The starting design is a nanobody modelled against the ATP-binding domain of a Synechococcales ABC transporter, possibly a manganese transporter. Every structure and binding outcome here comes from prediction, and none from experiment.

Target: MESINYQNYRIDAENICVDYNGKVALYDANLRLKPGQICGLVGMNGAGKTTFFNALTGFVNISKGKIRINGESLRSAQKDQTIAYVPQNEGIDSQFPISVWDVVMMGRYGSMNIFRCPRESDVQAVKDAIERVDLTDHLSTPIGNLSGGQRKRTFLARAIAQRASILLLDEPFSGVDIRTEKLISELFIQFKNEGKTILLSTHDMIHVREFCDLVLLINKTVVAYGETSEVFTPENITTTFGGISPDFLFGPES

Starting nanobody: EVQLVESGGGLVQPGGSLRLSCAASGRTDGILAMGWFRQAPGKGRELVASIMASGGRTYYPDSVEGRFTISRDNAKRMVYLQMNSLRAEDTAVYYCAAPRVLPNGRFEYYWGQGTQVTVSS

Predicted structure:
Amino acid sequence: MESINYQNYRIDAENICVDYNGKVALYDANLRLKPGQICGLVGMNGAGKTTFFNALTGFVNISKGKIRINGESLRSAQKDQTIAYVPQNEGIDSQFPISVWDVVMMGRYGSMNIFRCPRESDVQAVKDAIERVDLTDHLSTPIGNLSGGQRKRTFLARAIAQRASILLLDEPFSGVDIRTEKLISELFIQFKNEGKTILLSTHDMIHVREFCDLVLLINKTVVAYGETSEVFTPENITTTFGGISPDFLFGPES
Amino acid sequence: EVQLVESGGGLVQPGGSLRLSCAASGRTDGILAMGWFRQAPGKGRELVASIMASGGRTYYPDSVEGRFTISRDNAKRMVYLQMNSLRAEDTAVYYCAAPRVLPNGRFEYYWGQGTQVTVSS
Repeated sequence: MESINYQNYRIDAENICVDYNGKVALYDANLRLKPGQICGLVGMNGAGKTTFFNALTGFVNISKGKIRINGESLRSAQKDQTIAYVPQNEGIDSQFPISVWDVVMMGRYGSMNIFRCPRESDVQAVKDAIERVDLTDHLSTPIGNLSGGQRKRTFLARAIAQRASILLLDEPFSGVDIRTEKLISELFIQFKNEGKTILLSTHDMIHVREFCDLVLLINKTVVAYGETSEVFTPENITTTFGGISPDFLFGPES
Repeated sequence: EVQLVESGGGLVQPGGSLRLSCAASGRTDGILAMGWFRQAPGKGRELVASIMASGGRTYYPDSVEGRFTISRDNAKRMVYLQMNSLRAEDTAVYYCAAPRVLPNGRFEYYWGQGTQVTVSS
């Protein structure tokens, strides 16, 4: 029997709609990504980027459309810990002394009960992740004592420790120093070589051109989607950022 | 949804002891730690003890170290604060708190309603 090599999408989001109490946050959004692809999610604040991430993680319910992860339901992907999300703002209270180790170990909680001891495989995953982000000297350091770049690397390590095949990264380069930017760039190369799928949001056009195989230009819906070289054009960028009034995109006075 | 309920507060003389309890109920998946905060009138909340869900590591600020002990009973879903050698400056409302990680990777903090501890002669 001949082996069939299927080109299955790792992320297949079709006609995604999300609204909050009647206010449309996202409509007719589409995305298809394969293993080893990096896609840039580009748009103004309020364009639906975080909403799209929240839909892909199952944090918000979609009102229309369908999400398939490796051909399976989103619920199945959640059970398998297939998707790791690194939010821009993690919401940590700096006075609660959660250490680097503790945050990274949280990436393993889907594989263990929170009231039982971690397995040896969990400990090894955490150690490997912390080493990959160059934080081995900070294992017991509270998150509140870290620089912005070290905090970003900690949450990247949490995603690494999860061993997810899909990484959703919300503004991963925002607010980081040049050393952290270089480390994140090297990690993207490693993740791509490992066959991971990355969806990242950014406002930095250089990062889009440098790292993203695909780009999704979004303004509550898809403006353009495809290969970065074909779609990331001045015309499409203008439509994405200039085709809607500031009041509509940001709301009055916000 | 996580609910935290404190109990065990009261009036105690300087040098005395008191044990606070915090019962956790609801969705406890994703809780990474539990801790005790206190708030004296006109001041902000300050952490006085914490215990990590994984591994049970504890933390105390210098102001209470050696006097306060946090512990847990996982079967009963309880966290305790044993307060010894109490001083007038320990007078505050004591709150139990728990950070929980959400499916989108963000933290959400859950707080109890608080229990009053008063240290006076």

Residues are numbered sequentially along each chain, not by an antibody scheme. The nanobody gathers A33, F37, S50, P99 and Y109 around F96, in a target loop. Its CDR2 forms a salt bridge from R57 to target D102, while CDR3 reaches target F59 and hydrogen-bonds to N54, N89, E90, D93 and R158 of the target. Each mutant is made from, and compared with, the best design so far, called the incumbent.

## Mutant 1: M52Q, R106G

With M52Q and R106G, predicted binding is reduced. Binder Q52 adds a hydrogen bond to the backbone of target P97, but glycine gives up the arginine's contacts with target P87 and N89. Neighbouring CDR3 hydrogen bonds to target N54 and R158 also disappear, suggesting a loosened loop, although neither substitution is tested alone.

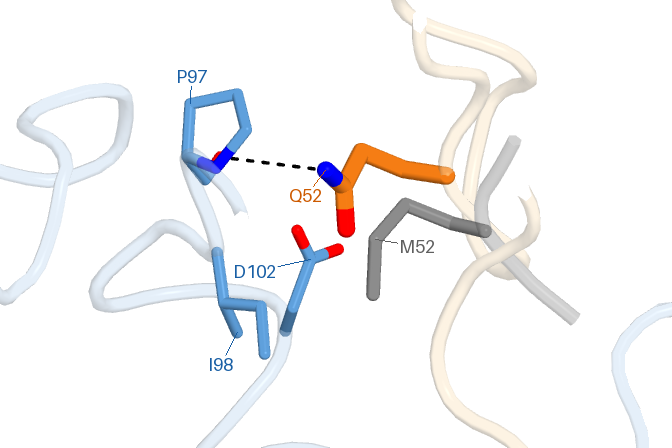
M52Q beside target P97, I98 and D102, with the old side chain gray, the new one orange and target residues blue. Here and below, any dashes link polar atoms that lie close in one sampled model; the text goes by what most predictions agree on, which may be fewer bonds.

## Mutant 2: R57F

R57F underperforms in silico. The phenylalanine rests against target W101 but cannot replace the salt bridge to target D102. Binder S54 picks up a hydrogen bond to that aspartate, apparently too little compensation for the lost charge pair.

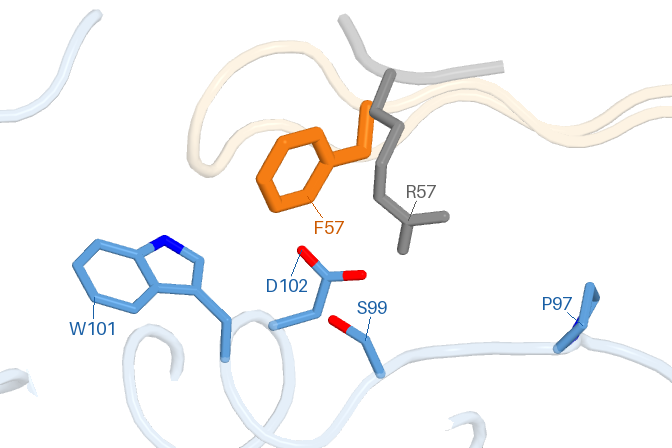
R57F with target P97, S99, W101 and D102.

## Mutant 3: T28I, M34P

T28I and M34P leave predicted binding essentially unchanged. Binder position 28 has no lasting contact before or after, and proline removes only the methionine's glancing touch on target F96. Neither position seems to contribute much in this pose, and the starting design remains the incumbent.

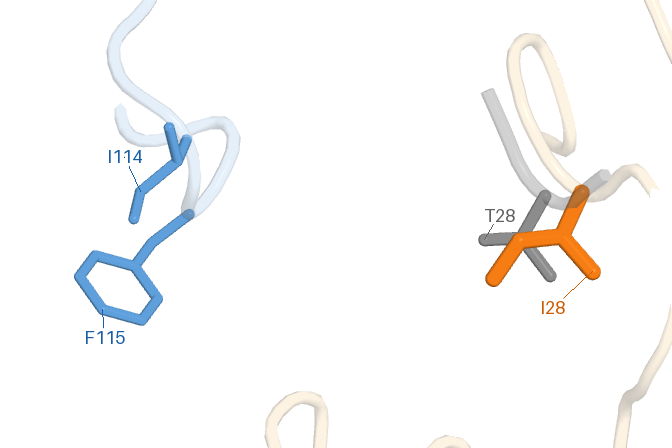
T28I with target I114 and F115.

## Mutant 4: R57W, L102Y, R106G

Computed binding goes down with R57W, L102Y and R106G. The salt bridge to target D102 is lost, as are the leucine's contact with target F59 and the hold of binder R106 on target P87 and N89. No replacement makes a firm contact. As in the earlier mutant containing R106G, other CDR3 hydrogen bonds vanish too.

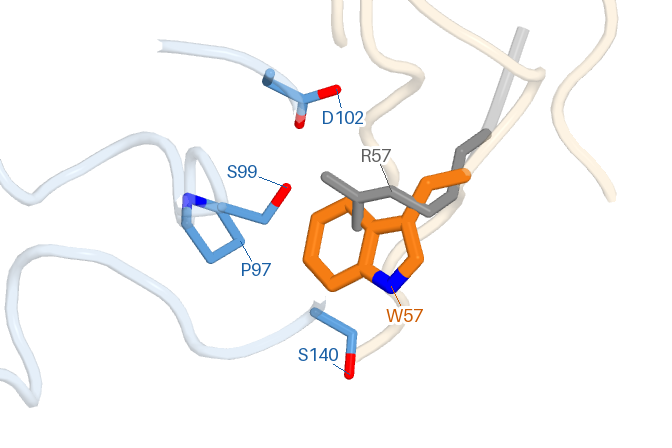
R57W with target P97, S99, D102 and S140.

## Mutant 5: S50Y, Y59S, F107Y

The mutant carrying S50Y, Y59S and F107Y is about as likely to bind as the incumbent, by the model. Binder Y50 takes up contact with target P97 as position 59 releases it. Binder Y107 gains a hydrogen bond to target R158 but loses packing against target M106. Gains and losses may cancel, and none of the substitutions is kept.

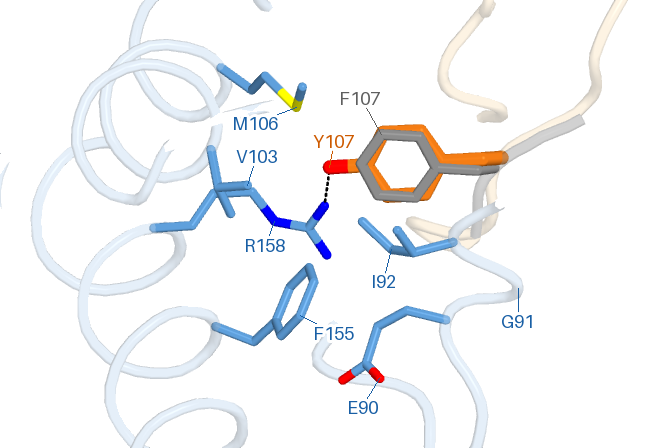
F107Y among target E90, I92, M106, F155 and R158.

## Mutant 6: F107L

F107L is predicted to bind more tightly. Leucine keeps target I92 and adds S94, while giving up M106, F155 and a backbone hydrogen bond with E90. Elsewhere, binder I31, F37 and L47 gain packing against target I114, Q95 and F96, respectively. The local contacts alone do not explain the improvement; the smaller side chain may let the whole nanobody settle differently. This mutant becomes the incumbent.

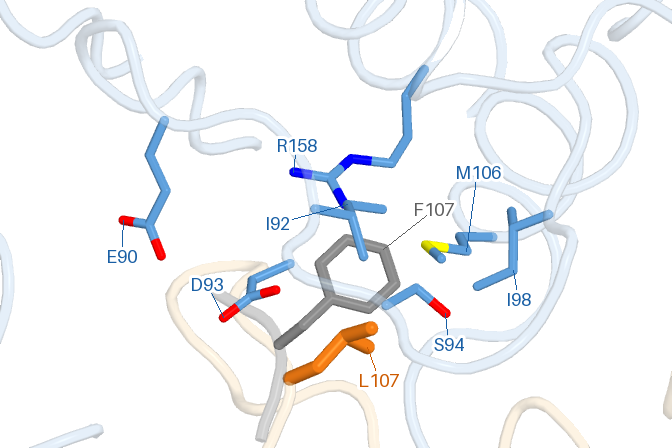
F107L among target E90, I92, S94 and M106.

## Mutant 7: V101P

Predicted binding is reduced by V101P. Both valine and proline lie against target M106, so the contacts offer no explanation. Proline restricts the backbone and removes an amide hydrogen, either of which could disfavor this CDR3 conformation.

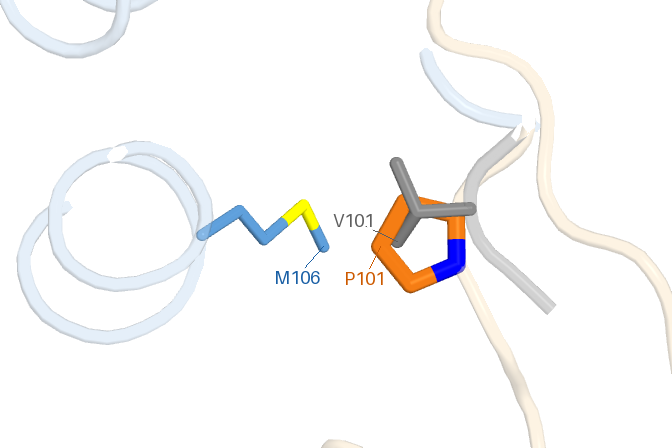
V101P beside target M106.

## Mutant 8: M52W, G105F

Computed binding goes up sharply with M52W and G105F. Tryptophan retains the methionine's contacts with target I98 and D102 and extends to F96 and P97. Where glycine offered a backbone hydrogen bond to target R158, phenylalanine lies against M106, G107, Y109 and R158 of the target. Both rings plausibly bury surface that was poorly covered, though their shares cannot be separated. Both are carried forward.

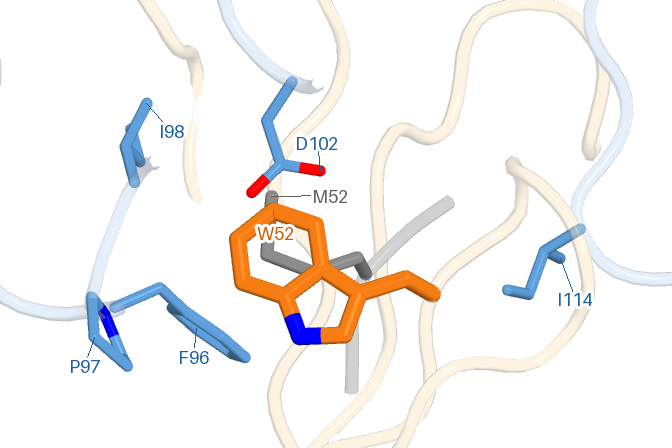
M52W with target F96, P97, I98 and D102.

## Mutant 9: A33G, G55M, F105Y

Together, A33G, G55M and F105Y roughly match the incumbent in silico and are not retained. Glycine loses most of the alanine's contact with target F96, and methionine finds no stable partner. Tyrosine stays against target Y109 and R158, exchanging contacts with M106 and G107 for a hydrogen bond to Q162. This site appears to accept either aromatic ring.

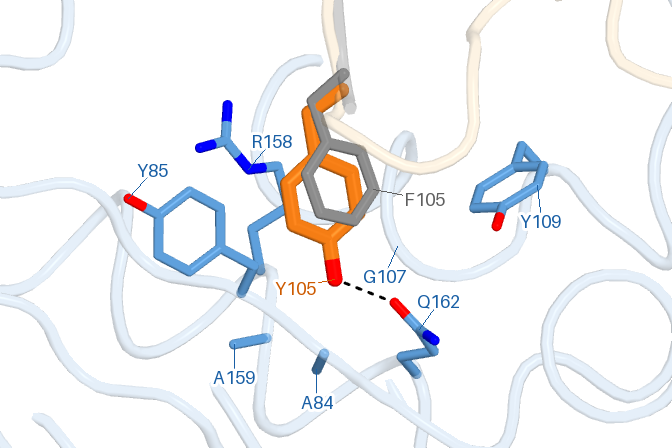
F105Y among target G107, Y109, R158 and Q162.

## Mutant 10: I31Q, G55I

I31Q with G55I is much less likely to bind, by the model. Binder position 31 trades nonpolar packing against target I114 for a backbone hydrogen bond. Binder I55 meets target W101, but binder S54 loses its hydrogen bond to that tryptophan, and binder M34 leaves target F115. Poorer coverage of the hydrophobic I114–F115 pair may be responsible, as may a β-branched residue in the CDR2 turn.

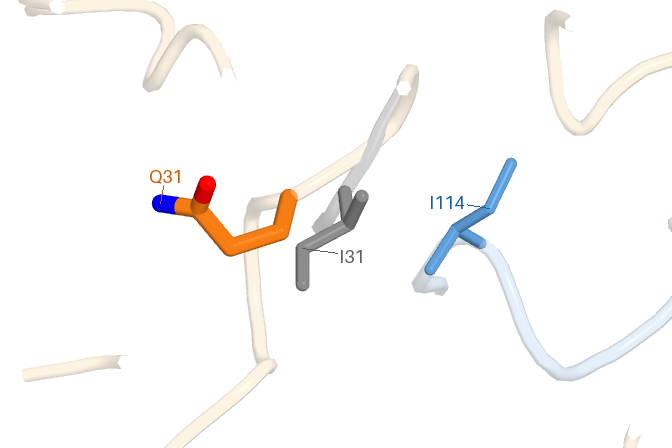
I31Q beside target I114.

## Mutant 11: D29T, L32I, F105I

Predicted binding is greatly reduced by D29T, L32I and F105I. Binder position 29 still only grazes the target, and I32 keeps target M106 while adding Y109. Binder I105 retains target R158 but shifts from M106, G107 and Y109 to P87 and F155. Losing the flat ring is a plausible cause, though CDR1 also changes, with T28 losing its hydrogen bond to target N113.

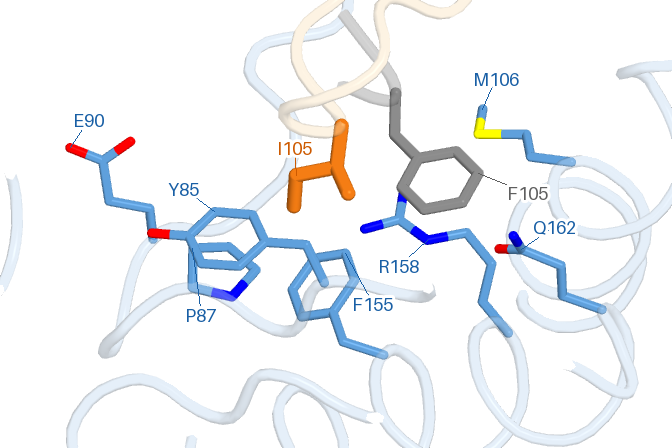
F105I among target P87, M106, F155 and R158.

## Mutant 12: G30M, P103V

The pair G30M and P103V is predicted to bind far more weakly. Methionine reaches target Y109, but the glycine's backbone hydrogen bond with target M112 is gone, and valine abandons the proline's contact with target Y109. Binder T28 and M34 also lose interactions with target N113 and F115. Glycine and proline often set loop shape, so either replacement could disturb the fit.

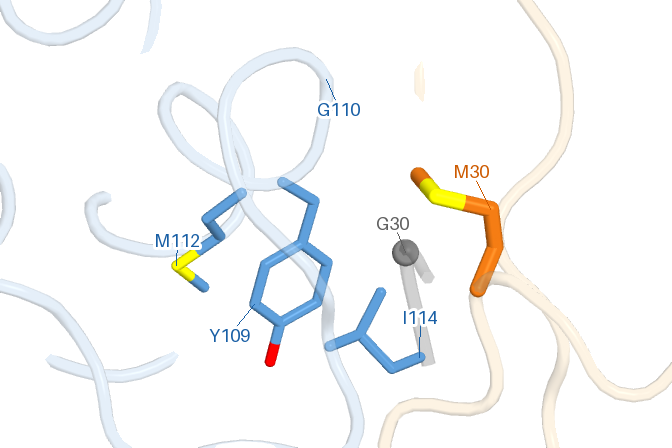
G30M with target Y109, G110, M112 and I114.

## Mutant 13: G55F, P99L, N104Y

With G55F, P99L and N104Y, the mutant outperforms the incumbent in silico. Phenylalanine covers target P118 and V123, where glycine only brushed P118. Leucine keeps the proline's contact with target F96. Tyrosine extends the asparagine's contact with target F59 to T57, I83 and Y85. Wider coverage of these largely nonpolar patches probably helps, and all three substitutions enter the incumbent.

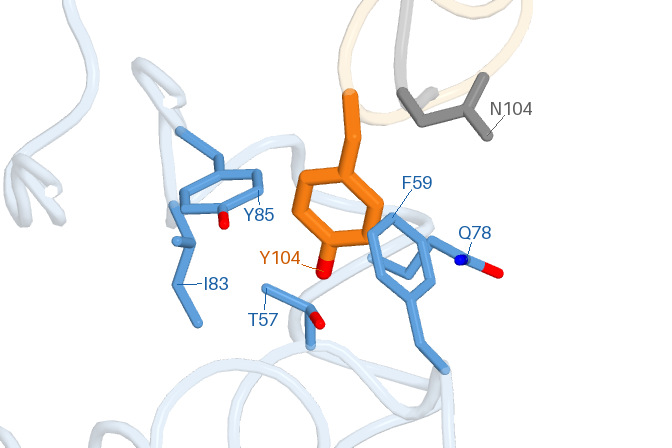
N104Y among target T57, F59, Q78, I83 and Y85.

## Mutant 14: G30Q, I31L

Computed binding holds about steady with G30Q and I31L, so the incumbent stays. Glutamine touches target Y109 while preserving the backbone hydrogen bond with target M112, and leucine covers target I114 as isoleucine does. Glycine thus seems dispensable at binder position 30, perhaps provided that the backbone pairing survives.

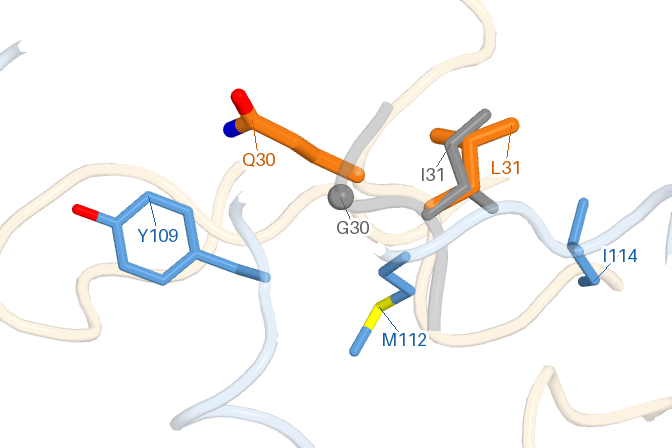
G30Q and I31L with target Y109, M112 and I114.

## Mutant 15: L99G, Y104L

L99G and Y104L make the nanobody less likely to bind, by the model. Glycine scarcely reaches target F96, and leucine keeps target T57 and F59 but falls short of I83 and Y85. Both substitutions shrink the packing surface, so either could account for the decline. Neither is kept.

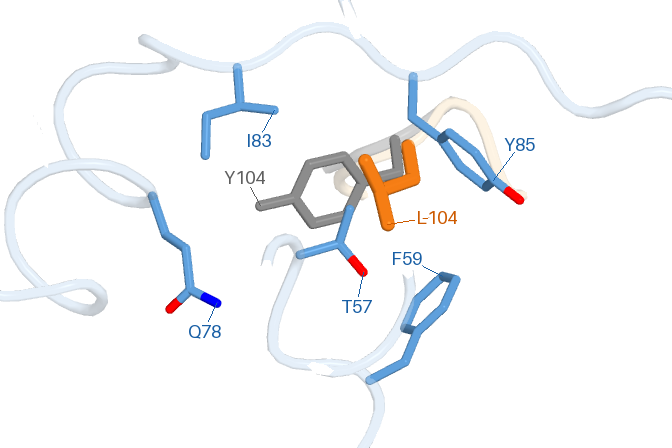
Y104L among target T57, F59, Q78, I83 and Y85.

## The resulting design

The best design carries M52W, G55F, P99L, N104Y, G105F and F107L. Its predicted binding is greatly improved over the start, and its interface is modelled with confidence.

Final nanobody: EVQLVESGGGLVQPGGSLRLSCAASGRTDGILAMGWFRQAPGKGRELVASIWASFGRTYYPDSVEGRFTISRDNAKRMVYLQMNSLRAEDTAVYYCAALRVLPYFRLEYYWGQGTQVTVSS

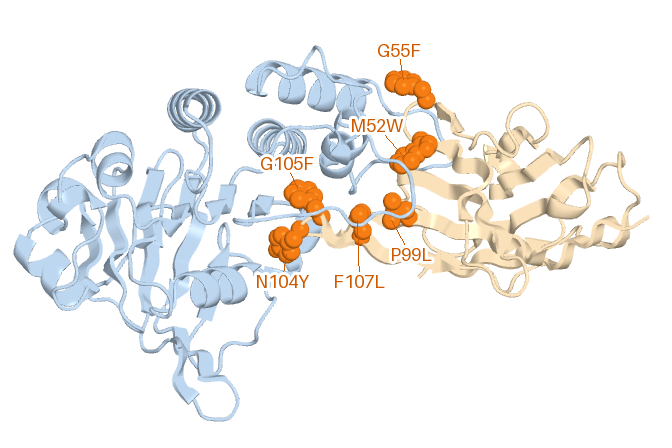
The final complex, with the target pale blue, the binder pale orange and side chains that differ from the start as orange spheres.

## What the target wants

The predictions favor broad aromatic packing: binder W52 over target F96–I98, F105 against target M106, Y109 and R158, Y104 across target F59, I83 and Y85, and F55 on target P118 and V123. These residues arrive in groups, so their individual contributions remain inferred. Tyrosine also appears acceptable at binder position 105, and target F96 stays surrounded by binder residues including F37, L47 and L99.

Single substitutions give the clearest preferences on the binder: arginine over phenylalanine at 57, opposite target D102; leucine over phenylalanine at 107; and valine over proline at 101. In CDR1, the predictions appear to favor backbone pairing between position 30 and target M112, with an aliphatic residue at 31 against target I114.

Other binder changes to avoid are implicated only in combination: glycine at 99 or 106, glutamine at 31, isoleucine at 55 or 105, leucine at 104, and G30M with P103V. Overall, the modelled interface responds better to well-fitted nonpolar surface around a preserved salt bridge than to extra hydrogen bonds.